Scientist: The target is a transcriptional regulator from Bacteroidota, possibly just one domain of it: MSIKEKYFKLFRENNGRLSETELGEKLGLDETETHRIIAQLLTEYKIEYKQNKACDYSLFKPPKPRRKNDKY

The starting antibody Fv, numbered sequentially along each chain, is: VH: EVQLVQSGAEVKKPGSSVKVSCKASGGTISDFAISWVRQAPGQGLEWMGGYLPSIGRTNYAQKFQGRVTITADESTSTAYMELSSLRSEDTAVYYCARDAPTKILGELIPIPGLAYWGQGTLVTVSS VL: DIQMTQSPSSLSASVGDRVTITCRASQSVLFLLNWYQQKPGKAPKLLIYDYKFRPSGVPSRFSGSGSGTDFTLTISSLQPEDFATYYCQQSLSGIYTFGQGTKLEIK

Computed backbone of the complex, before any changes:
């Protein structure tokens, strides 16, 4: 499991209780390294810049999906 | 470490299509985003679109939506950009470029910044 | 698509000058702003990524600052090899948009 995947798993489990940099510290990342992982997660639509408790990021919430079989 | 080698220059007539190739060596195209960027003579850089292999998604600049198709062949480490319905204003140098790697705890992680560039492919559209 | 506007479009400066180039985004791009240097007939070169970090081999006279919508590239003491065109570029959400460029000419 890649460091990005480990970070994102911890990010999800944390649910904002610790800041994004505190989460990085738990994996041995400095602030710069954590920032680069955050950049990748943002680019991949896994997180968004929206404060959640102590964290400046939240899980990405896509626009409400149209159901596959819905016709209007 | 990574080299991007593009197909050669092309001369095209208006209304035709062009397909430019970009072969990566020293890595795969499946790990890092590949972008296509063009530059008309005397003009600035214009991002056309890119392929993000991590989520299997191709993004296009609004200006090129409907005219550009970006594809990849992982078995040959080659990306392609096809531009249709060519006009004289499509005369430009076309670059492929790839995101920079950075090393974090022994792993290569992409950062969204175009560190590797192909040599460019001149496409001339004239009647 | 997010628009990126650079200022100035061109400038003249002397070797040894301190030069600043600005870039404004039409909406926040957080820290996801890159700078490129391009010399005539060559592909662009990544100069600054994530608004302030220098790739290996980029001289320390180049620095970046800013956040959100407003970013600055600074060359602390201009060298002869720094006469080029500079581009900002945002990378938020996998859509990359370049500024129009700033041409830096020798005075």
């Amino acid at each position: 499991m890649s460091i990005k995947e480990k970070y994102f798993k911890l990010f999800r489990e944390n649910n904002g209780r610790l800041s994004e940099t505190e989460l990085g510290e738990k994996l041995g990342l400095d602030e710069t390294e954590t920032h680069r992982i955050i950049a990748q997660l943002l680019t991949e639509y896994k997180i968004e810049y929206k404060q959640n408790k102590a964290c400046d990021y939240s899980l990405f919430k896509p626009p409400k999906p149209r159901r596959k079989n819905d016709k209007y | 470490e990574v080299q991007l080698v593009q197909s050669g220059a092309e001369v095209k007539k208006p209304g035709s299509s062009v397909k430019v190739s970009c072969k990566a060596s020293g890595g795969t195209i499946s790990d890092f985003a590949i972008s296509w960027v063009r530059q008309a003579p005397g003009q600035g850089l214009e991002w056309m679109g890119g392929y993000l292999p991590s989520i299997g998604r191709t993004n296009y600049a609004q200006k090129f939506q409907g005219r550009v198709t970006i594809t990849a062949d992982e078995s040959t480490s080659t990306a392609y950009m096809e531009l249709s319905s060519l006009r004289s204003e499509d005369t430009a140098v076309y670059y492929c470029a790839r995101d920079a790697p950075t090393k974090i705890l022994g792993e290569l992680i992409p950062i969204p910044g175009l560190a590797y560039w192909g040599q460019g492919t001149l496409v001339t559209v004239s009647s | 698509d997010i628009q990126m506007t650079q200022s100035p479009s061109s400038l003249s400066a002397s070797v040894g000058d301190r030069v600043t180039i600005t870039c404004r985004a039409s909406q926040s791009v957080l820290f996801l702003l890159n700078w490129y240097q391009q010399k005539p007939g060559k592909a662009p070169k990544l100069l600054i990524y994530d608004y302030k970090f220098r790739p290996s081999g980029v001289p320390s006279r180049f620095s970046g600052s800013g956040s959100g919508t407003d970013f600055t590239l600074t060359i602390s003491s201009l060298q002869p090899e720094d006469f080029a065109t500079y581009y900002c570029q945002q990378s938020l959400s996998g859509i990359y948009t370049f500024g129009q460029g700033t041409k830096l000419e020798i005075k």

Colleague: All structures and effects here are computed by comparing predicted interfaces, and none is measured.

Scientist: Is the predicted effect of VH L105I on affinity positive, negative, or null?

Colleague: Negative. In CDR-H3, L105 rests against target I3 and L29, whereas the isoleucine variant has no reliable bound pose. Branching closer to the backbone may suit this spot poorly. We keep the starting design.

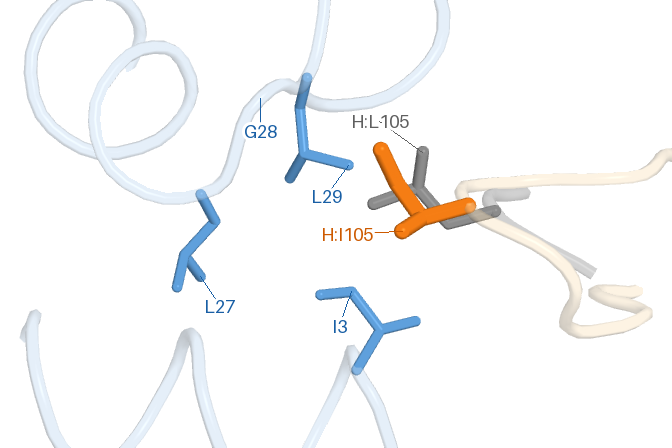
VH L105I near target I3 and L29, with the old side chain gray, the new one orange and target residues blue. Each close-up shows one of several predicted models, with close polar atoms joined by dashes; the text goes by what most predictions agree on, which may be fewer bonds.

Scientist: Is modelled binding worse or better with VH L52T and VL S91D?

Colleague: Much worse. VH L52 in CDR-H2 and VL S91 in CDR-L3 both graze target T43, and after the replacements the complex cannot be placed with confidence. Shrinking a hydrophobic side chain or burying a charge could be responsible, but the pair doesn't tell us which.

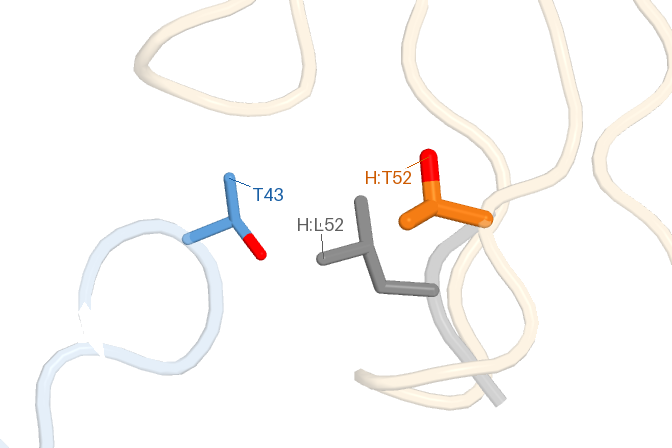
VH L52T beside target T43.

Scientist: Are VH P110S and VL F53T together harmful or helpful?

Colleague: Neither, according to the predictions. Serine at VH 110 in CDR-H3 loosens the proline's contact with target Q40. Threonine at VL 53 in CDR-L2 leaves target T32 and only brushes R36. VH T102 trades its packing against that arginine for a hydrogen bond, which may offset the losses. Neither replacement is kept.

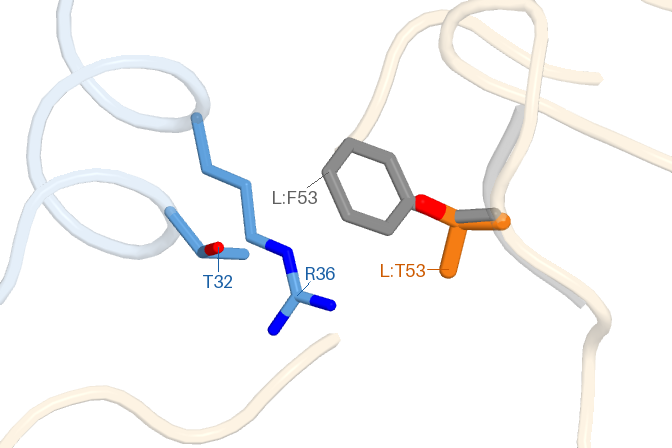
VL F53T with target T32 and R36.

Scientist: If we introduce VH L105R, should we expect the binder to improve?

Colleague: Yes, improvement is expected. Arginine gives up the leucine's contact with target I3 but still lies against L29, and it adds a hydrogen bond to the G28 backbone and a salt bridge with E33. Unlike isoleucine, it offers a long, flexible stem and a charged tip, which seem to suit a greasy patch with polar edges. This becomes the current lead.

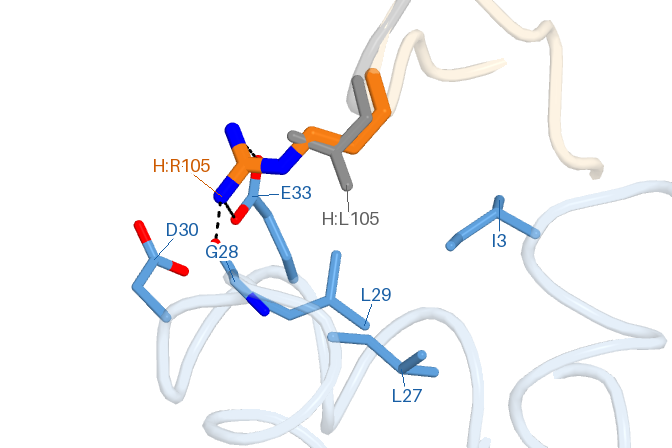
VH L105R among target I3, G28, L29 and E33.

Scientist: Would VH I104V with VH P110S be a step backward?

Colleague: Yes, predicted binding worsens. In CDR-H3, valine keeps the isoleucine's contacts with target E33 and R36, while serine swaps packing against Q40 for a backbone hydrogen bond. Elsewhere, VH L52 loses target T43 and VL F53 loses T32. A looser loop may shift the fit, though neither replacement can be singled out.

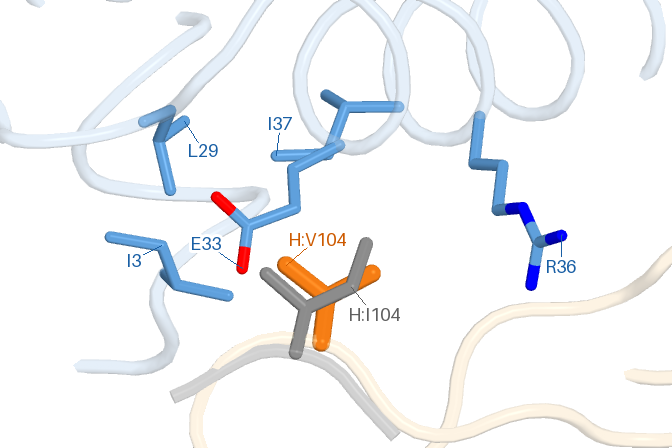
VH I104V with target E33, R36 and I37.

Scientist: I'm worried VH D99Q and VL F53E might wreck binding. Should I be?

Colleague: No, they seem to leave predicted binding alone. VH D99 in CDR-H3 has no stable target contact, and glutamine only skims Q40. Glutamate at VL 53 keeps just a faint touch on target T32, again suggesting that the aromatic ring is dispensable. The current lead stays.

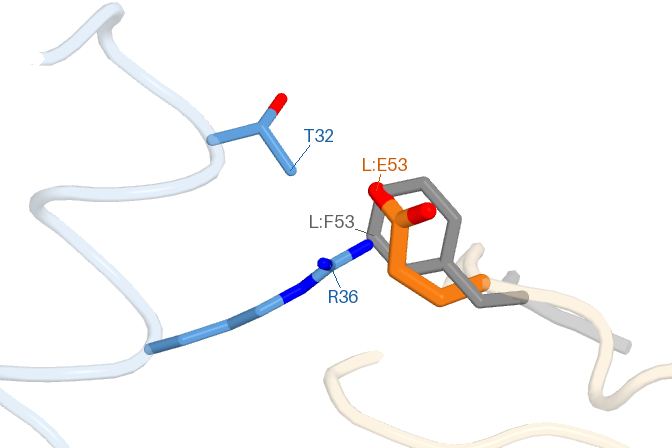
VL F53E near target T32 and R36.

Scientist: What is the expected effect of VH S54F plus VL D50E on affinity?

Colleague: Negative. In CDR-H2, phenylalanine replaces the serine's hydrogen bond to target E44 with packing against K4, E44 and K46. In CDR-L2, the longer glutamate turns a marginal contact with target R36 into a salt bridge. Those gains don't explain the decline, though covering charged residues with a ring while removing a hydrogen bond may be costly.

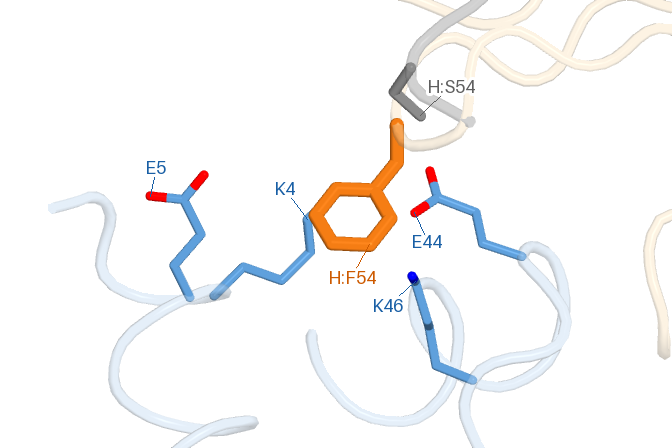
VH S54F beside target K4, E44 and K46.

Scientist: Is binding predicted to be worse or better with VH I104V and VH P112E?

Colleague: Better. Valine now sits against target I3, E33 and I37, leaving R36. In CDR-H3, P112 simply leans on target A39, whereas glutamate forms a salt bridge with R36 and a hydrogen bond to T43. The backbones of VH P110 and I111 also bond to R36, although VH R105 loses its salt bridge. The polar network around R36 is a plausible cause, but the replacements aren't separated. Both enter the current lead.

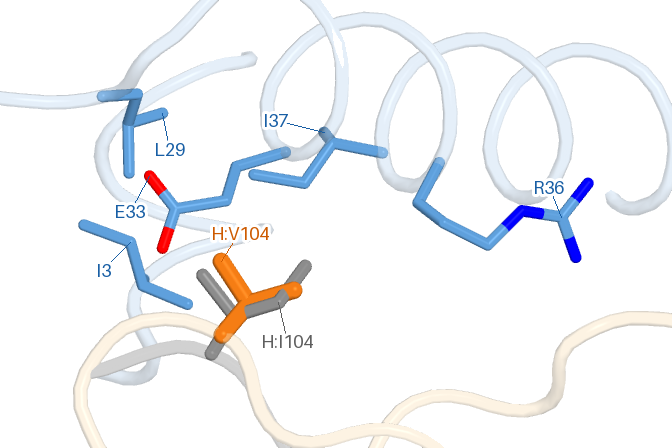
VH I104V with target I3, E33, R36 and I37.

Scientist: Are VL F53L and VL G94P harmful or helpful?

Colleague: Helpful, apparently, in the modelled complex. Leucine preserves the contact with target T32. In CDR-L3, proline exchanges the glycine's backbone hydrogen bond to target T43 for packing against Y45, which VH I55 now also meets in place of VH R57. Proline may stiffen the loop while giving the tyrosine a nonpolar surface, though the credit belongs to the pair. The current lead takes both.

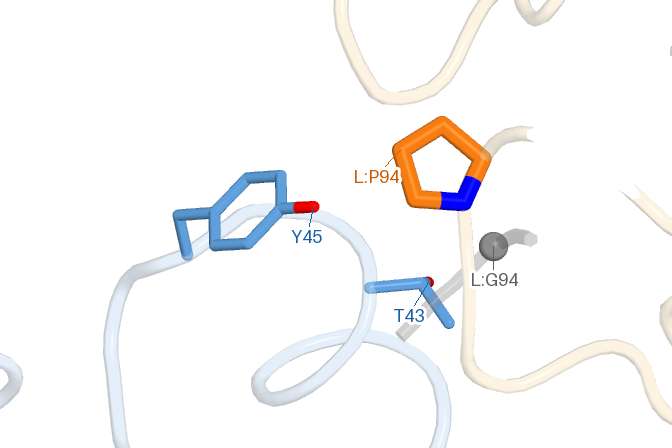
VL G94P near target T43 and Y45.

Scientist: With VH I109L and VL L30S, should we expect an improvement?

Colleague: No, expect no meaningful change. Leucine at VH 109 in CDR-H3 stays on target R36 and moves from Q40 to I37. Serine at VL 30 in CDR-L1 loses target L42, keeps Y49 and hydrogen bonds to Y57. Polar contact may be making up for lost hydrophobic contact. We carry neither forward.

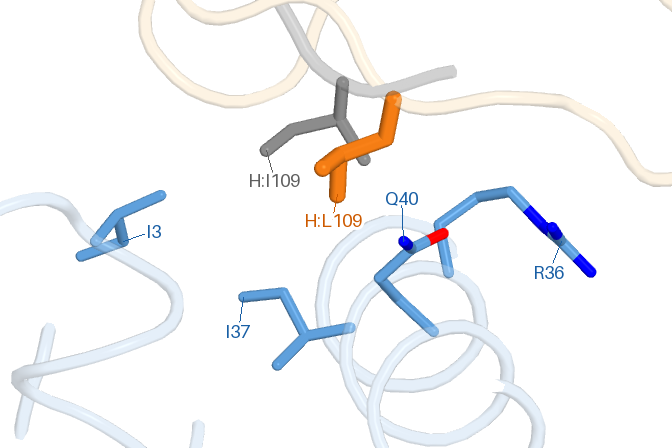
VH I109L with target R36, I37 and Q40.

Scientist: Would VH T102E with VL L92Y set this binder back?

Colleague: Yes, predicted binding worsens sharply. VH T102 in CDR-H3 lies against target R36, and VL L92 in CDR-L3 lightly touches L42 and T43. Neither new side chain holds a steady target contact. So placing an acid near R36 doesn't guarantee a salt bridge, though the bulky tyrosine could equally be the problem.

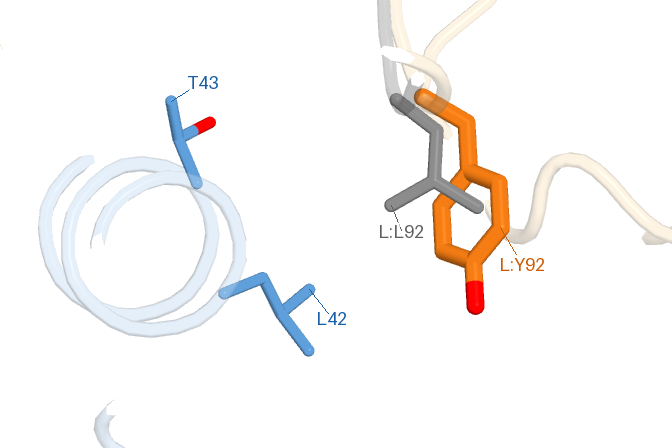
VL L92Y near target L42 and T43.

Scientist: Should I worry that VH P110S alone might wreck binding?

Colleague: Yes, binding is predicted to worsen greatly. Serine keeps the backbone hydrogen bond to target R36 but loses the packing against Q40. The proline ring probably supplies both that contact and a restrained loop shape. Since an earlier variant carrying this serine was neutral, its cost seems to depend on the surrounding residues.

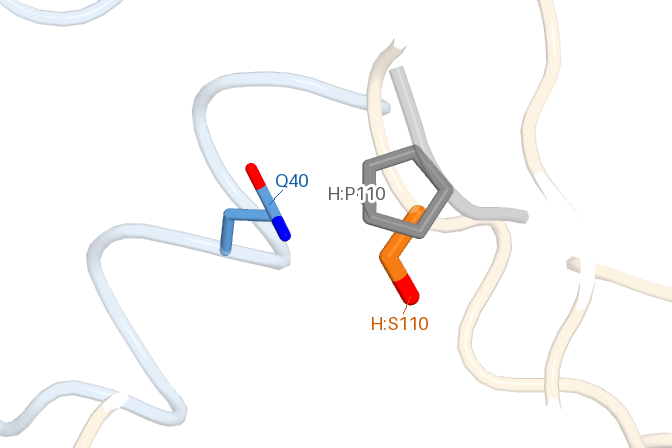
VH P110S beside target Q40.

Scientist: Is the computed effect of VH P110E and VL L32V positive, negative, or null?

Colleague: Strongly negative. In the current lead, VH P110 engages target R36 and Q40, and VL L32 in CDR-L1 covers A39. The variant finds no dependable pose. That fits a need for the proline, but the shorter valine may contribute too.

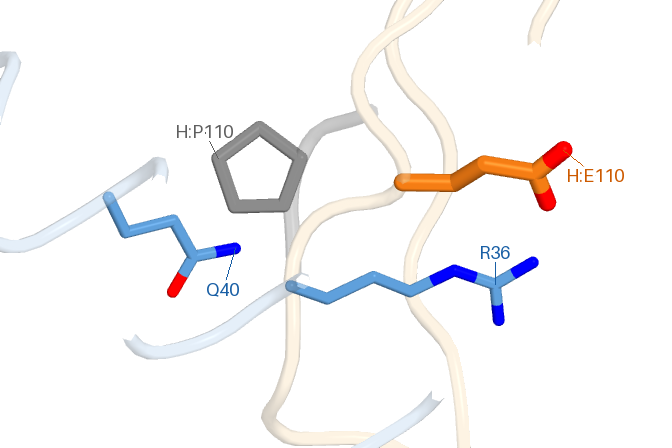
VH P110E with target R36 and Q40.

Scientist: Do VH V104I and VH E112F make predicted binding worse or better?

Colleague: Worse. Isoleucine keeps target E33 and adds contact with R36. Phenylalanine spreads over A39, Q40 and T43, but gives up the glutamate's salt bridge to R36 and hydrogen bond to T43. Extra nonpolar contact seems a poor substitute for those bonds, although position 104 changes as well.

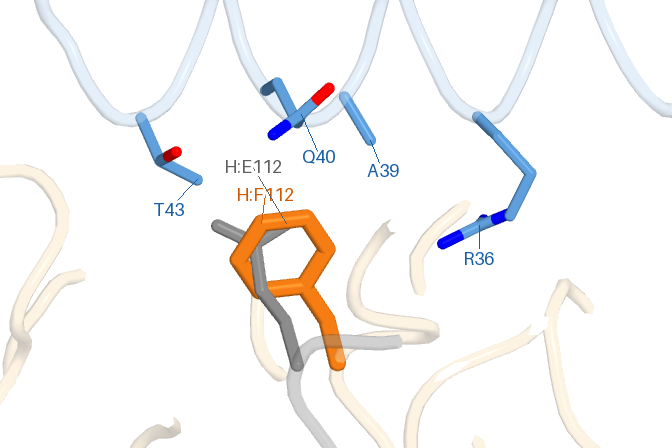
VH E112F among target R36, A39, Q40 and T43.

Scientist: Is VH I109L by itself harmful or helpful?

Colleague: Neither, as far as the predictions go. Leucine again holds target R36 and trades Q40 for I37, while VH V104 gains contact with R36 and I37. Either isomer appears to fit, which also suggests that VL L30S is roughly neutral in the earlier pair. The current lead keeps isoleucine.

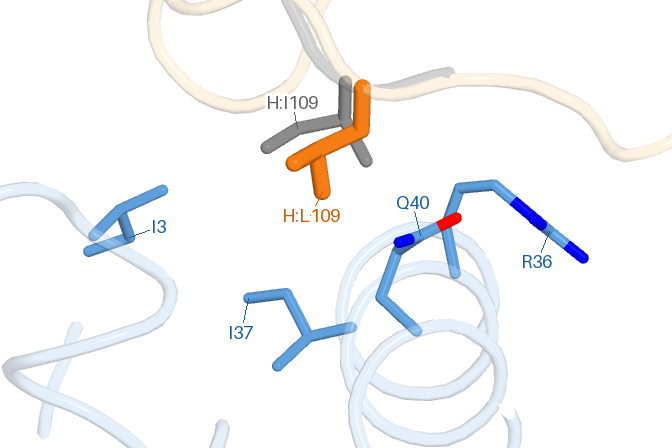
VH I109L near target R36, I37 and Q40.

Scientist: If we introduce VH V104Y, should we expect the binder to improve?

Colleague: No, expect a steep decline. Valine nestles against target E33, while tyrosine leaves the complex without a trustworthy pose. Both valine and isoleucine fit here, so the large ring probably lacks room against the target helix.

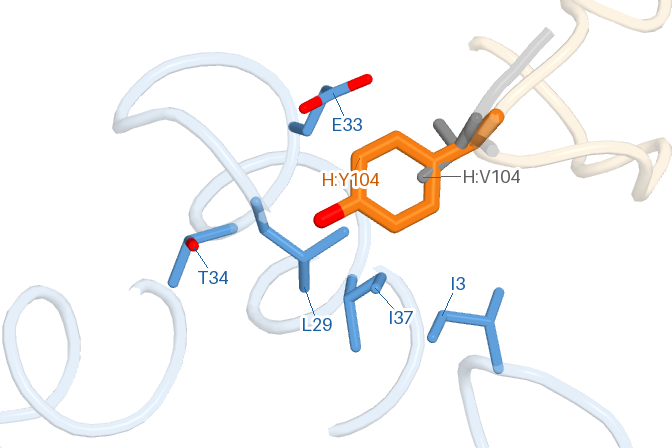
VH V104Y laid onto the earlier design's pose, near target I3, L29, E33 and I37.

Scientist: Would VH P110S with VH E112I be a step backward?

Colleague: Yes, a large one in predicted binding. The pair removes the proline ring that meets target Q40 and the carboxylate that bonds to R36 and T43, and no convincing pose emerges. Serine alone is already very costly, so the isoleucine's share is unclear.

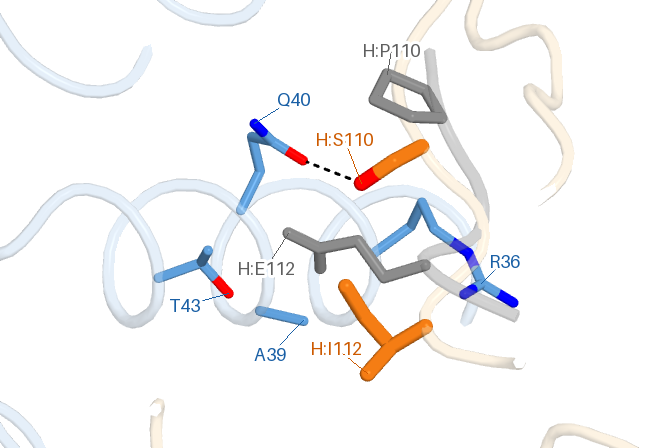
VH E112I and VH P110S with target R36, A39, Q40 and T43.

Scientist: Which design comes out best overall?

Colleague: The current lead, carrying VH I104V, L105R and P112E with VL F53L and G94P. Its modelled interface is well defined, and it is predicted to bind far better than the start: VH: EVQLVQSGAEVKKPGSSVKVSCKASGGTISDFAISWVRQAPGQGLEWMGGYLPSIGRTNYAQKFQGRVTITADESTSTAYMELSSLRSEDTAVYYCARDAPTKVRGELIPIEGLAYWGQGTLVTVSS VL: DIQMTQSPSSLSASVGDRVTITCRASQSVLFLLNWYQQKPGKAPKLLIYDYKLRPSGVPSRFSGSGSGTDFTLTISSLQPEDFATYYCQQSLSPIYTFGQGTKLEIK

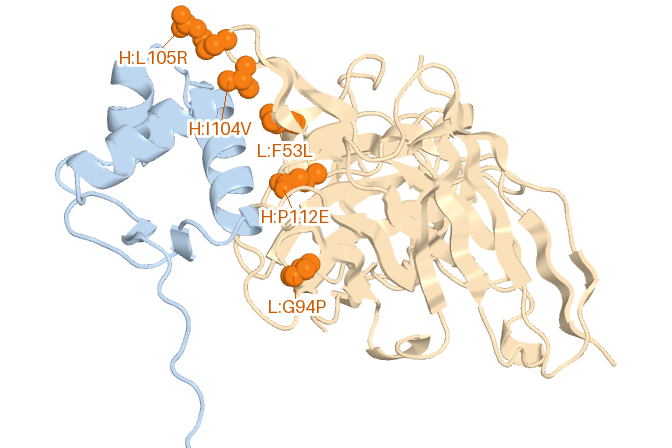
The whole final complex, with the target pale blue, the binder pale orange and side chains that differ from the start as orange spheres.

Scientist: So what does this target want from a binder?

Colleague: The predictions favor surrounding target R36 with polar partners: salt bridges from VH E112 and VL D50, and backbone hydrogen bonds from VH P110 and I111. They favor proline at VH 110 against target Q40, a compact aliphatic residue at VH 104 beside E33, and arginine at VH 105 reaching G28 and L29. VH E107 holds the target's N-terminal end at S2 and I3.

Around that core, VL F31 and L32 cover target A39 with nonpolar side chains, while VL P94 and VH I55 meet Y45. VL 53 and VL 30 appear tolerant, and VH 109 accepts leucine or isoleucine.

The predictions argue against tyrosine at VH 104, isoleucine at VH 105 and losing the proline at VH 110. Less certainly, since the evidence comes from pairs, they disfavor a hydrophobic residue at VH 112 and added bulk or charge at VH 54, VH 102, VL 91 and VL 92.